Design review of a nanobody against a Chloroflexota thioesterase

The target is a thioesterase from Chloroflexota, possibly one domain of it: MVLLMERAGVAAVDPLLPEGYLTVGAHLDVRHLAPTPVGFEVVARAELLEVDGRALTFRVTLHDGTELAGEGLHRRAIVSLERFGQRVAEKAKQRE

The starting nanobody, numbered sequentially along its chain, is: DVQLVESGGGLVQPGGSLRLSCAASGDVPVPIIAGWYRQAPGKQRELVATIDGDGDADYADSVKGRFTISRDNAKNTVYLQMNSLRPEDTAVYYCNAFIRPRRGPAGSYWGQGTLVTVSS

Modelled complex:
Amino acid sequence: MVLLMERAGVAAVDPLLPEGYLTVGAHLDVRHLAPTPVGFEVVARAELLEVDGRALTFRVTLHDGTELAGEGLHRRAIVSLERFGQRVAEKAKQRE
Amino acid sequence: DVQLVESGGGLVQPGGSLRLSCAASGDVPVPIIAGWYRQAPGKQRELVATIDGDGDADYADSVKGRFTISRDNAKNTVYLQMNSLRPEDTAVYYCNAFIRPRRGPAGSYWGQGTLVTVSS
């Protein structure tokens, strides 16, 4: 459930960003609303609710073909691949 | 019904300056993230500069120190100040923006381009 909801947030925004930019997940607060039987196809959807600078808030839902099985909020941040990669490399260098 | 309209292109001598503008037509909020691309004859389109929702900018190495991207949220306009222009900067410049309209899903929008020619 959580992985599909995060992937829905990525699919909603990342293809629309300039080259070298993507979103990273920052927060996911979701509820299971109903059980889903084995063999049901599930669809996660993400709707952009709010924008605050680089911060994006999505409403996320999971449908199992018959009913809403999960819902919640998901936050992502727009990041530069270059700046994000540099930050990761700098943090790795801080090892003792 | 979102359209991006570039302006400010033209012919300029080497070492000169131009300021490009990208205005969104229609009743739309400011872009979440915007950028300028350019395409010279016979070359692939390349990213020149971006500005995000916090106002942080990134630049291609070839334009760092010469170009400045900025935005005026009150005018819903993104600018590219181009200084110390060189013949290699000759290209069609395109505005691109990620915009969330008041109604409907967010989308990526492109302008039709404005020609910049740097020549004696």

All structures and binding effects described here are computed predictions rather than laboratory measurements.

The first candidate, Ser108Phe, likely makes the binder looser than the starting design, which is the initial incumbent. Ser108 sits in CDR3 and rests against the target's Leu16. A phenyl ring could in principle cover more of that leucine, but the variant has no reliably predicted pose, so the ring's own contacts are unknown. The starting design stays.

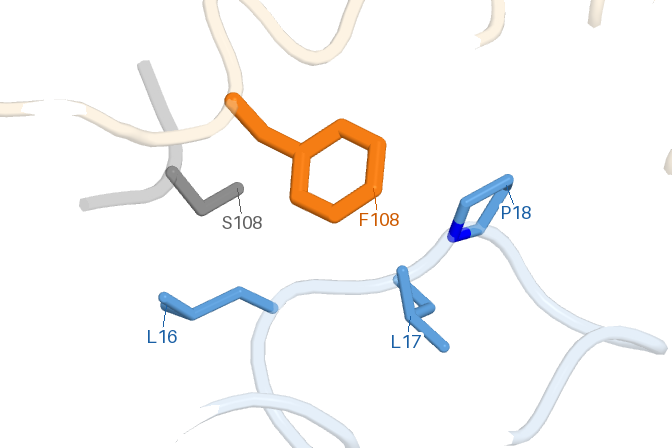
Ser108Phe is shown with the old side chain in gray, the new one in orange, and the target's Leu16, Leu17 and Pro18 in blue. Only one of the repeated predictions is pictured each time, with dashes for its possible hydrogen bonds; the description keeps to bonds found in a majority of the models.

The predicted interaction between the target and the Asp52Leu variant suffers. In the incumbent, Asp52 of CDR2 lies against the target's Arg54 and forms salt bridges with both Arg54 and Arg83. The variant cannot be placed with confidence, but leucine plausibly fares poorly because it puts a purely hydrocarbon side chain beside charged groups that need polar partners or water.

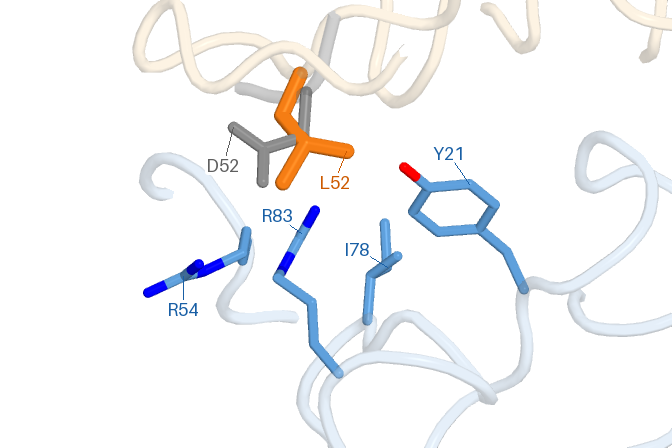
Asp52Leu is laid onto the earlier design's pose, near the target's Tyr21, Arg54, Ile78 and Arg83.

Ser108His appears inconsequential for predicted binding. The serine's contact with the target's Leu16 has no known counterpart in the variant, whose pose is uncertain. Histidine is also a ring, so bulk alone is an unlikely explanation for the phenylalanine result. The position may prefer some polarity, though with no gain here the incumbent keeps serine.

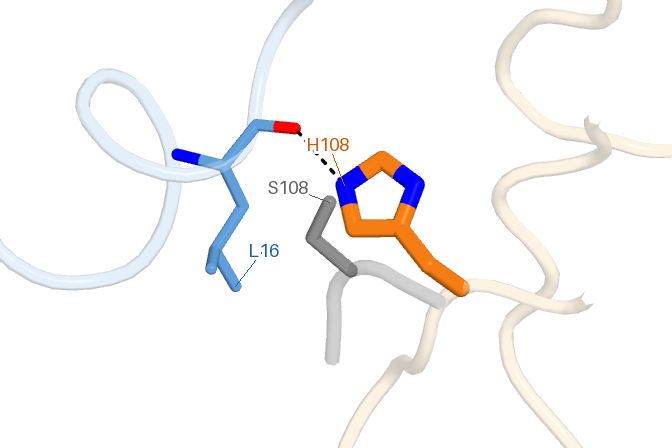
Ser108His is shown beside the target's Leu16.

Together, Ile32Tyr, Arg100Ile and Ser108Val leave the modelled hold on the target looser than the incumbent's. Before the change, Ile32 in CDR1 touches the target's Val51, while Arg100 and Ser108 in CDR3 touch its Leu48 and Leu16. The candidate thus reshapes three contacts with aliphatic side chains at once. No dependable pose emerges, and the loss cannot be assigned to any one substitution.

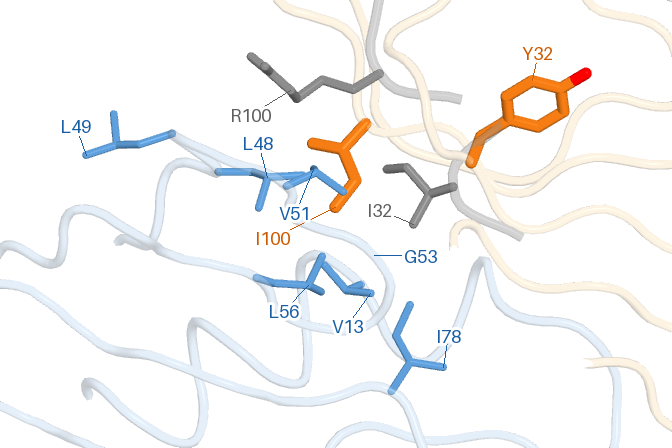
Arg100Ile and Ile32Tyr are laid onto the earlier design's pose, near target residues including Leu48, Leu49 and Val51.

Swapped into the incumbent, Ile33Leu, Thr50Leu and Asp58Leu are predicted to impair binding. All three original residues meet the target's Tyr21. Ile33 in CDR1 and Thr50 in CDR2 lie against it and the target's Pro18, and Thr50 and Asp58 each form a hydrogen bond with it. Asp58, also in CDR2, pairs with the target's Arg83 as well. Leucine side chains can supply none of these polar bonds, which may account for the loss, although the pose is unresolved and the three effects are not separated.

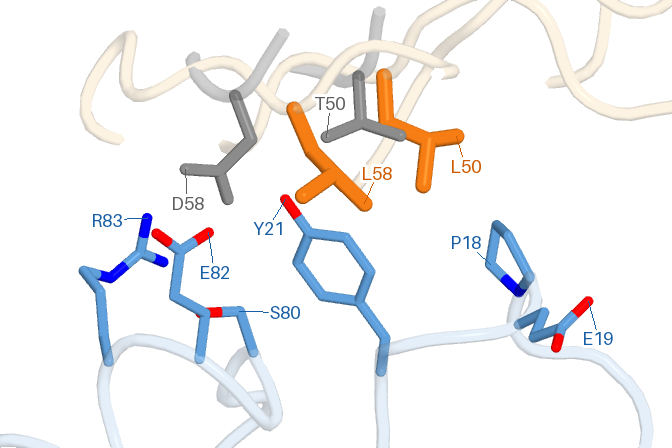
Asp58Leu and Thr50Leu are shown with target residues including Pro18, Tyr21, Ser80 and Arg83.

The CDR2 combination of Asp52Asn, Gly53Asn and Ala57Gly is computed to destabilize the complex. It removes the charge that Asp52 offers to the target's Arg54 and Arg83. It also adds a side chain where the binder's Gly53 grazes the target's own Gly53, and removes one where Ala57 brushes the target's Arg83. Charge and loop flexibility change together, and without a trustworthy pose the cause remains open.

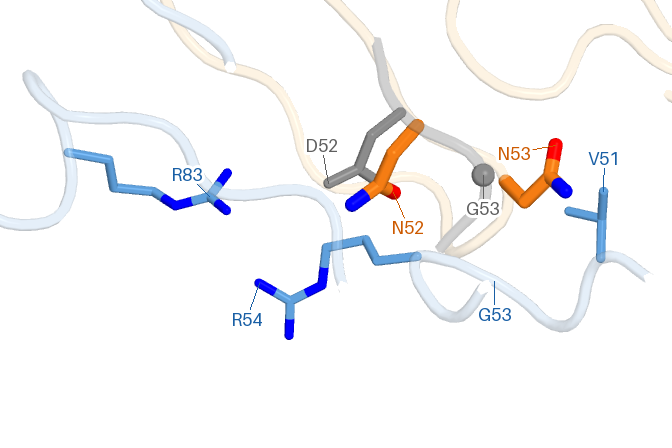
Asp52Asn and Gly53Asn are shown near the target's Val51, Gly53, Arg54 and Arg83.

Phe98Leu likely makes the binder tighter than the incumbent. Phe98 in CDR3 spans the target's Val13, Leu16 and Leu17, whereas the smaller leucine keeps only Leu16. Elsewhere, the binder's framework residue Tyr37 settles against the target's Glu19, and Arg100 gains a hydrogen bond to the backbone of the target's Leu48, while Asp52 loses its salt bridge to Arg83. One reading is that a smaller hydrophobic side chain lets the surrounding binder seat more comfortably, despite covering less of the patch itself. This candidate becomes the incumbent.

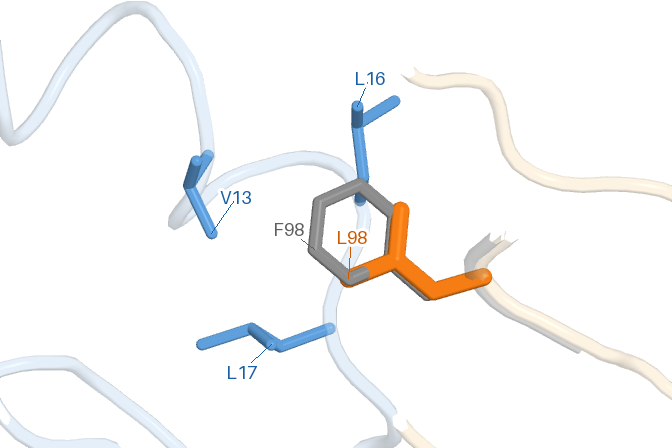
Phe98Leu is shown against the target's Val13, Leu16 and Leu17.

The modelled interaction between the target and the Ile33Phe variant suffers heavily. Ile33 lies against the rings of the target's Pro18 and Tyr21. Phenylalanine is an equally natural hydrophobic partner for them, but it is longer and flat, and the variant has no credible pose. The likely inference is that this site depends on a particular side-chain shape.

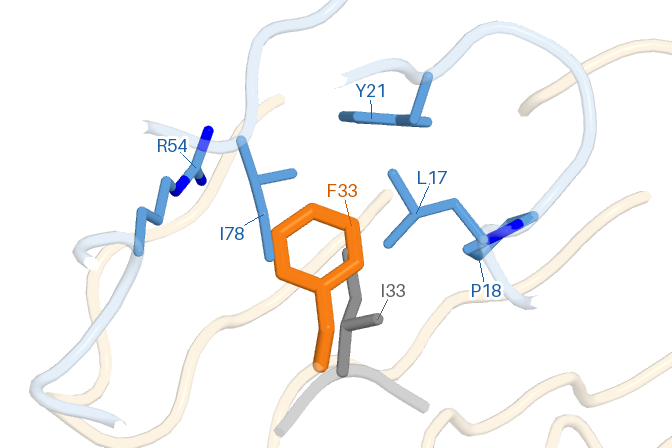
Ile33Phe is shown among the target's Leu17, Pro18, Tyr21, Arg54 and Ile78.

Ile32Phe, Ile33Leu and Ala57Lys together appear strongly detrimental to predicted binding. The two isoleucines provide CDR1's contacts with the target's Val51, Pro18 and Tyr21, and in this incumbent the backbone of Ala57 forms a hydrogen bond with the target's Arg83. Lysine could bring a positive charge near that arginine, while the other substitutions alter the hydrophobic fit. The pose is uncertain, and any of the three could contribute.

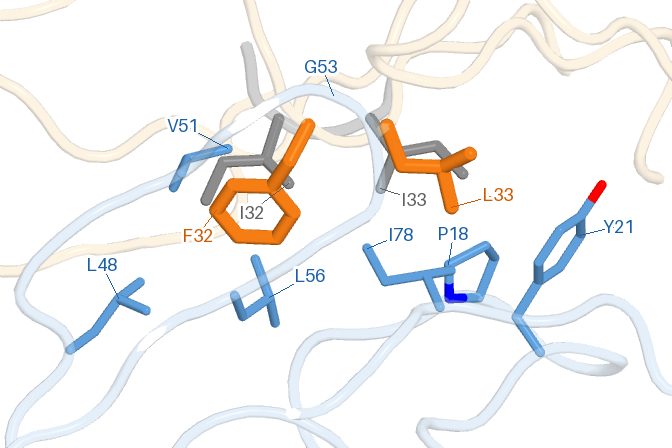
Ile32Phe and Ile33Leu are shown with target residues including Pro18, Tyr21, Leu48 and Val51.

Gly107Pro leaves the computed hold on the target much looser than the incumbent's. Gly107 in CDR3 only skims the target's Leu16, so its direct contact does little to explain so large a loss, and the variant's placement is unclear. Glycine can adopt backbone angles that proline cannot, which suggests that the loop needs that freedom here.

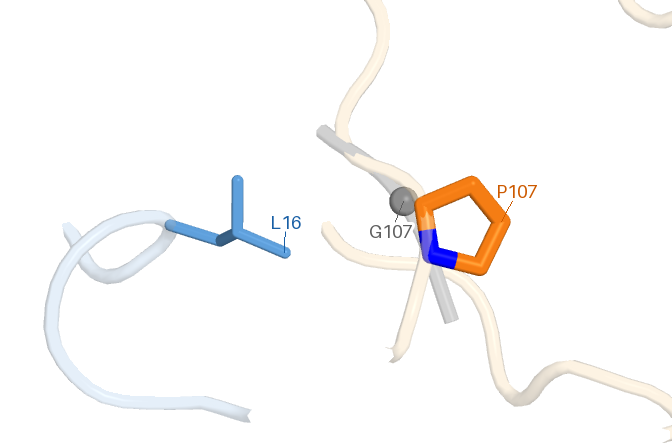
Gly107Pro is shown beside the target's Leu16.

Introduced alone into the incumbent, Ile33Leu is expected to impair binding. Leucine matches isoleucine in size and hydrophobicity but branches one carbon farther from the backbone. With no settled pose, the fate of the contacts with the target's Pro18 and Tyr21 is unknown. Taken with the phenylalanine result, this suggests a close fit to isoleucine's shape. Ile33Leu may also have contributed to the losses of both combinations that contained it.

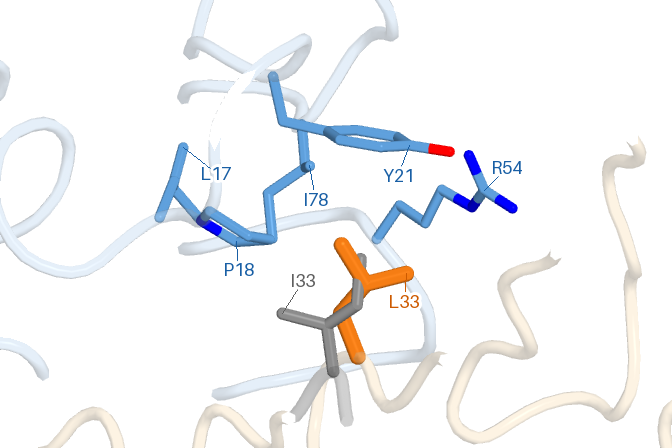
Ile33Leu is shown among the target's Leu17, Pro18, Tyr21, Arg54 and Ile78.

Asp52Asn on its own leaves the predicted stability of the complex about unchanged. Aspartate's close contact and salt bridge with the target's Arg54 give way to a faint touch from asparagine, and the binder's Tyr37 no longer rests against the target's Glu19. The charge at position 52 therefore seems dispensable in this design, perhaps because other CDR2 aspartates can serve the same arginine. The earlier leucine result probably reflects hydrophobicity or shape more than lost charge. The incumbent keeps aspartate.

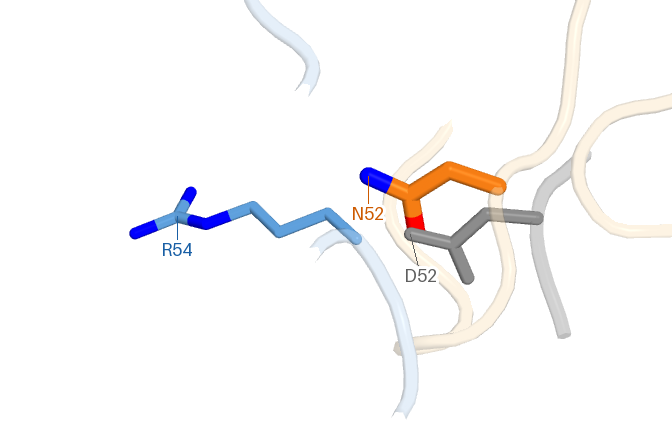
Asp52Asn is shown beside the target's Arg54.

Ile33Val, Asp52Pro and Ser108Asp together likely make the binder much looser than the incumbent. Valine shortens the side chain that meets the target's Pro18 and Tyr21. Proline constrains CDR2 and removes the polar group facing its Arg54, and aspartate puts a charge at the position next to its Leu16. Each is a plausible liability, but there is no reliable pose and none is isolated.

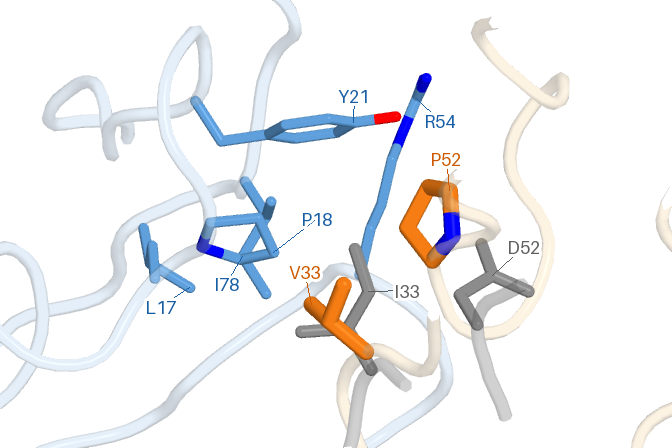
Ile33Val and Asp52Pro are shown among the target's Leu17, Pro18, Tyr21, Arg54 and Ile78.

The predicted interaction between the target and the Pro29Ser variant benefits. Neither proline nor serine at this CDR1 position makes sustained contact with the target, so the effect is presumably indirect, perhaps through a less constrained loop. In CDR2, Asp52 regains its salt bridge to the target's Arg83, and Asp58 gains a hydrogen bond to its Ser80 while nearing the like charge of its Glu82. Tyr37 loses its contacts with the target's Glu19, and Arg100 loses its hydrogen bond to the Leu48 backbone. This mixed exchange does not clearly explain the gain. The candidate becomes the incumbent, carrying Phe98Leu with it.

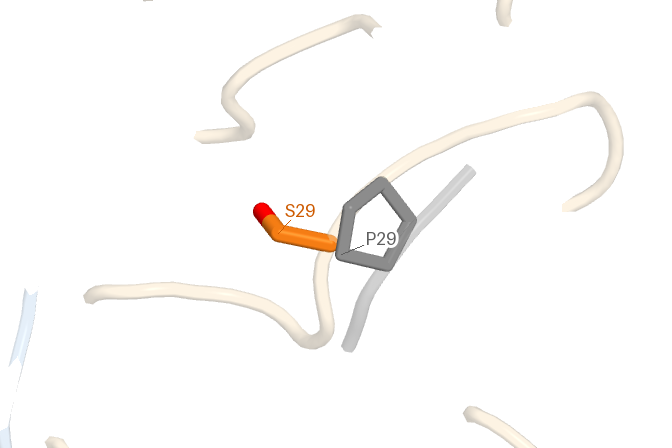
Pro29Ser is shown with no target residue close enough to be drawn.

Asp52Ile appears severely detrimental to predicted binding. The aspartate it replaces bridges to the target's Arg54 and Arg83, and the variant cannot be positioned with any certainty. Since asparagine was tolerated in the previous incumbent while leucine and isoleucine both lose ground, the site seems to favor a compact polar side chain. Isoleucine's branching next to the backbone may add to the cost.

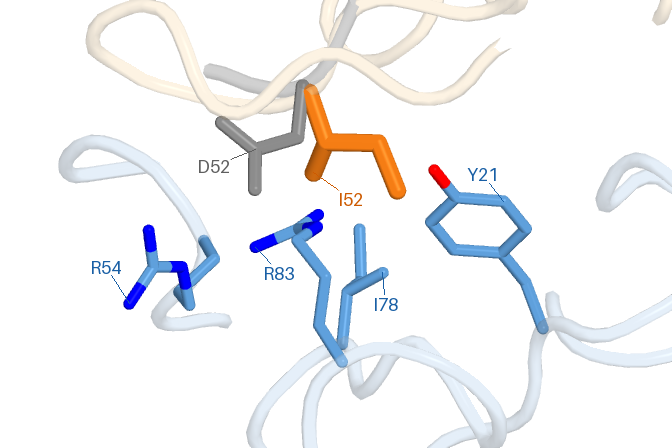
Asp52Ile is laid onto the earlier design's pose, near the target's Tyr21, Arg54, Ile78 and Arg83.

Pro31Ile, Arg100Phe and Ala106Pro together leave the modelled hold on the target much tighter than the incumbent's. Arg100 touches the target's Leu48 and forms a hydrogen bond with the backbone of its Leu49. Phenylalanine gives up that bond but spreads across Leu48, Leu49 and Val51, a hydrophobic strand surface suited to an aromatic ring. Also in CDR3, Ala106 makes only glancing contact with the target's Leu16 and Leu48, whereas proline sits firmly against Leu48. Position 31 in CDR1 has no lasting target contact before or after, though neighboring Val30 now reaches the target's Val51. Fuller burial of this surface is a reasonable explanation, but the credit belongs to the set. All three substitutions enter the incumbent.

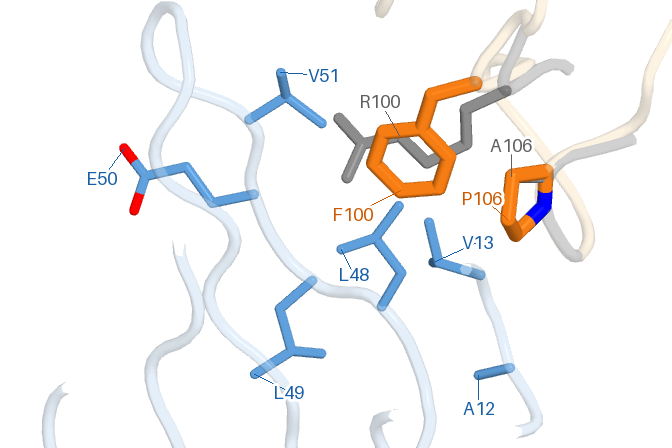
Arg100Phe and Ala106Pro are shown with target residues including Val13, Leu48, Leu49 and Val51.

Placed in the incumbent, Gly53Leu is computed to impair binding sharply. The binder's Gly53 just grazes the target's Gly53 and Arg54, and leucine makes fuller contact with the target's Val51 and Gly53. The binder's Tyr37 also recovers a hydrogen bond to the backbone of the target's Glu19. However, Asp54 in CDR2 loses both its contact and its salt bridge with the target's Arg54, and Asp52 loses its bridge to Arg83. The added bulk probably displaces the acidic loop from the arginines, at a cost the new contacts do not repay.

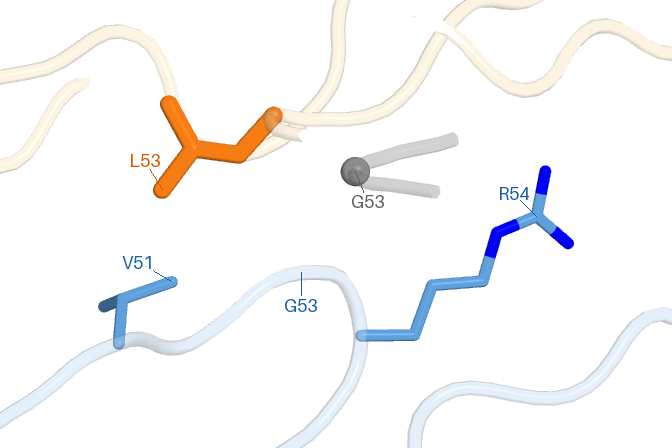
Gly53Leu is shown with the target's Val51, Gly53 and Arg54.

The best design overall carries Pro29Ser, Pro31Ile, Phe98Leu, Arg100Phe and Ala106Pro. It is predicted to bind far better than the starting nanobody, with a confidently modelled interface.

Its sequence is: DVQLVESGGGLVQPGGSLRLSCAASGDVSVIIIAGWYRQAPGKQRELVATIDGDGDADYADSVKGRFTISRDNAKNTVYLQMNSLRPEDTAVYYCNALIFPRRGPPGSYWGQGTLVTVSS

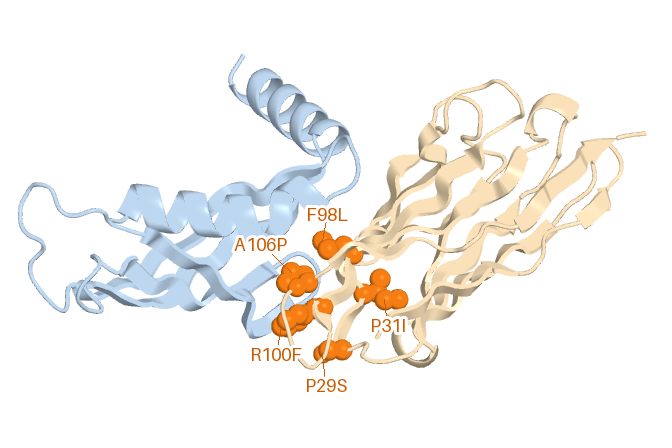
The final complex is shown with the target in pale blue, the binder in pale orange, and the side chains that differ from the start as orange spheres.

Against this target, the predictions favor well-fitted hydrophobic side chains alongside an acidic CDR2. The target's Leu48, Leu49 and Val51 are covered by the binder's Phe100, Pro106, Val30 and Ile32, and its Leu16 is better served by leucine than phenylalanine at binder position 98. The target's Pro18 and Tyr21 are met by Ile33, preferred over both leucine and phenylalanine, and by Thr50, whose hydroxyl can bond to the tyrosine. The target's Arg54 and Arg83 pair with the binder's Asp52, Asp54, Asp56 and Asp58, the last also bonding to Tyr21 and Ser80. Framework Lys64 adds a salt bridge to the target's Glu82.

The predictions also favor a small polar residue at binder position 52, glycine at 53 and 107, and serine over proline at 29. They argue against aliphatic side chains at 52, phenylalanine at 108, and any added hydrophobic contact that comes at the expense of CDR2's grip on the target's two arginines.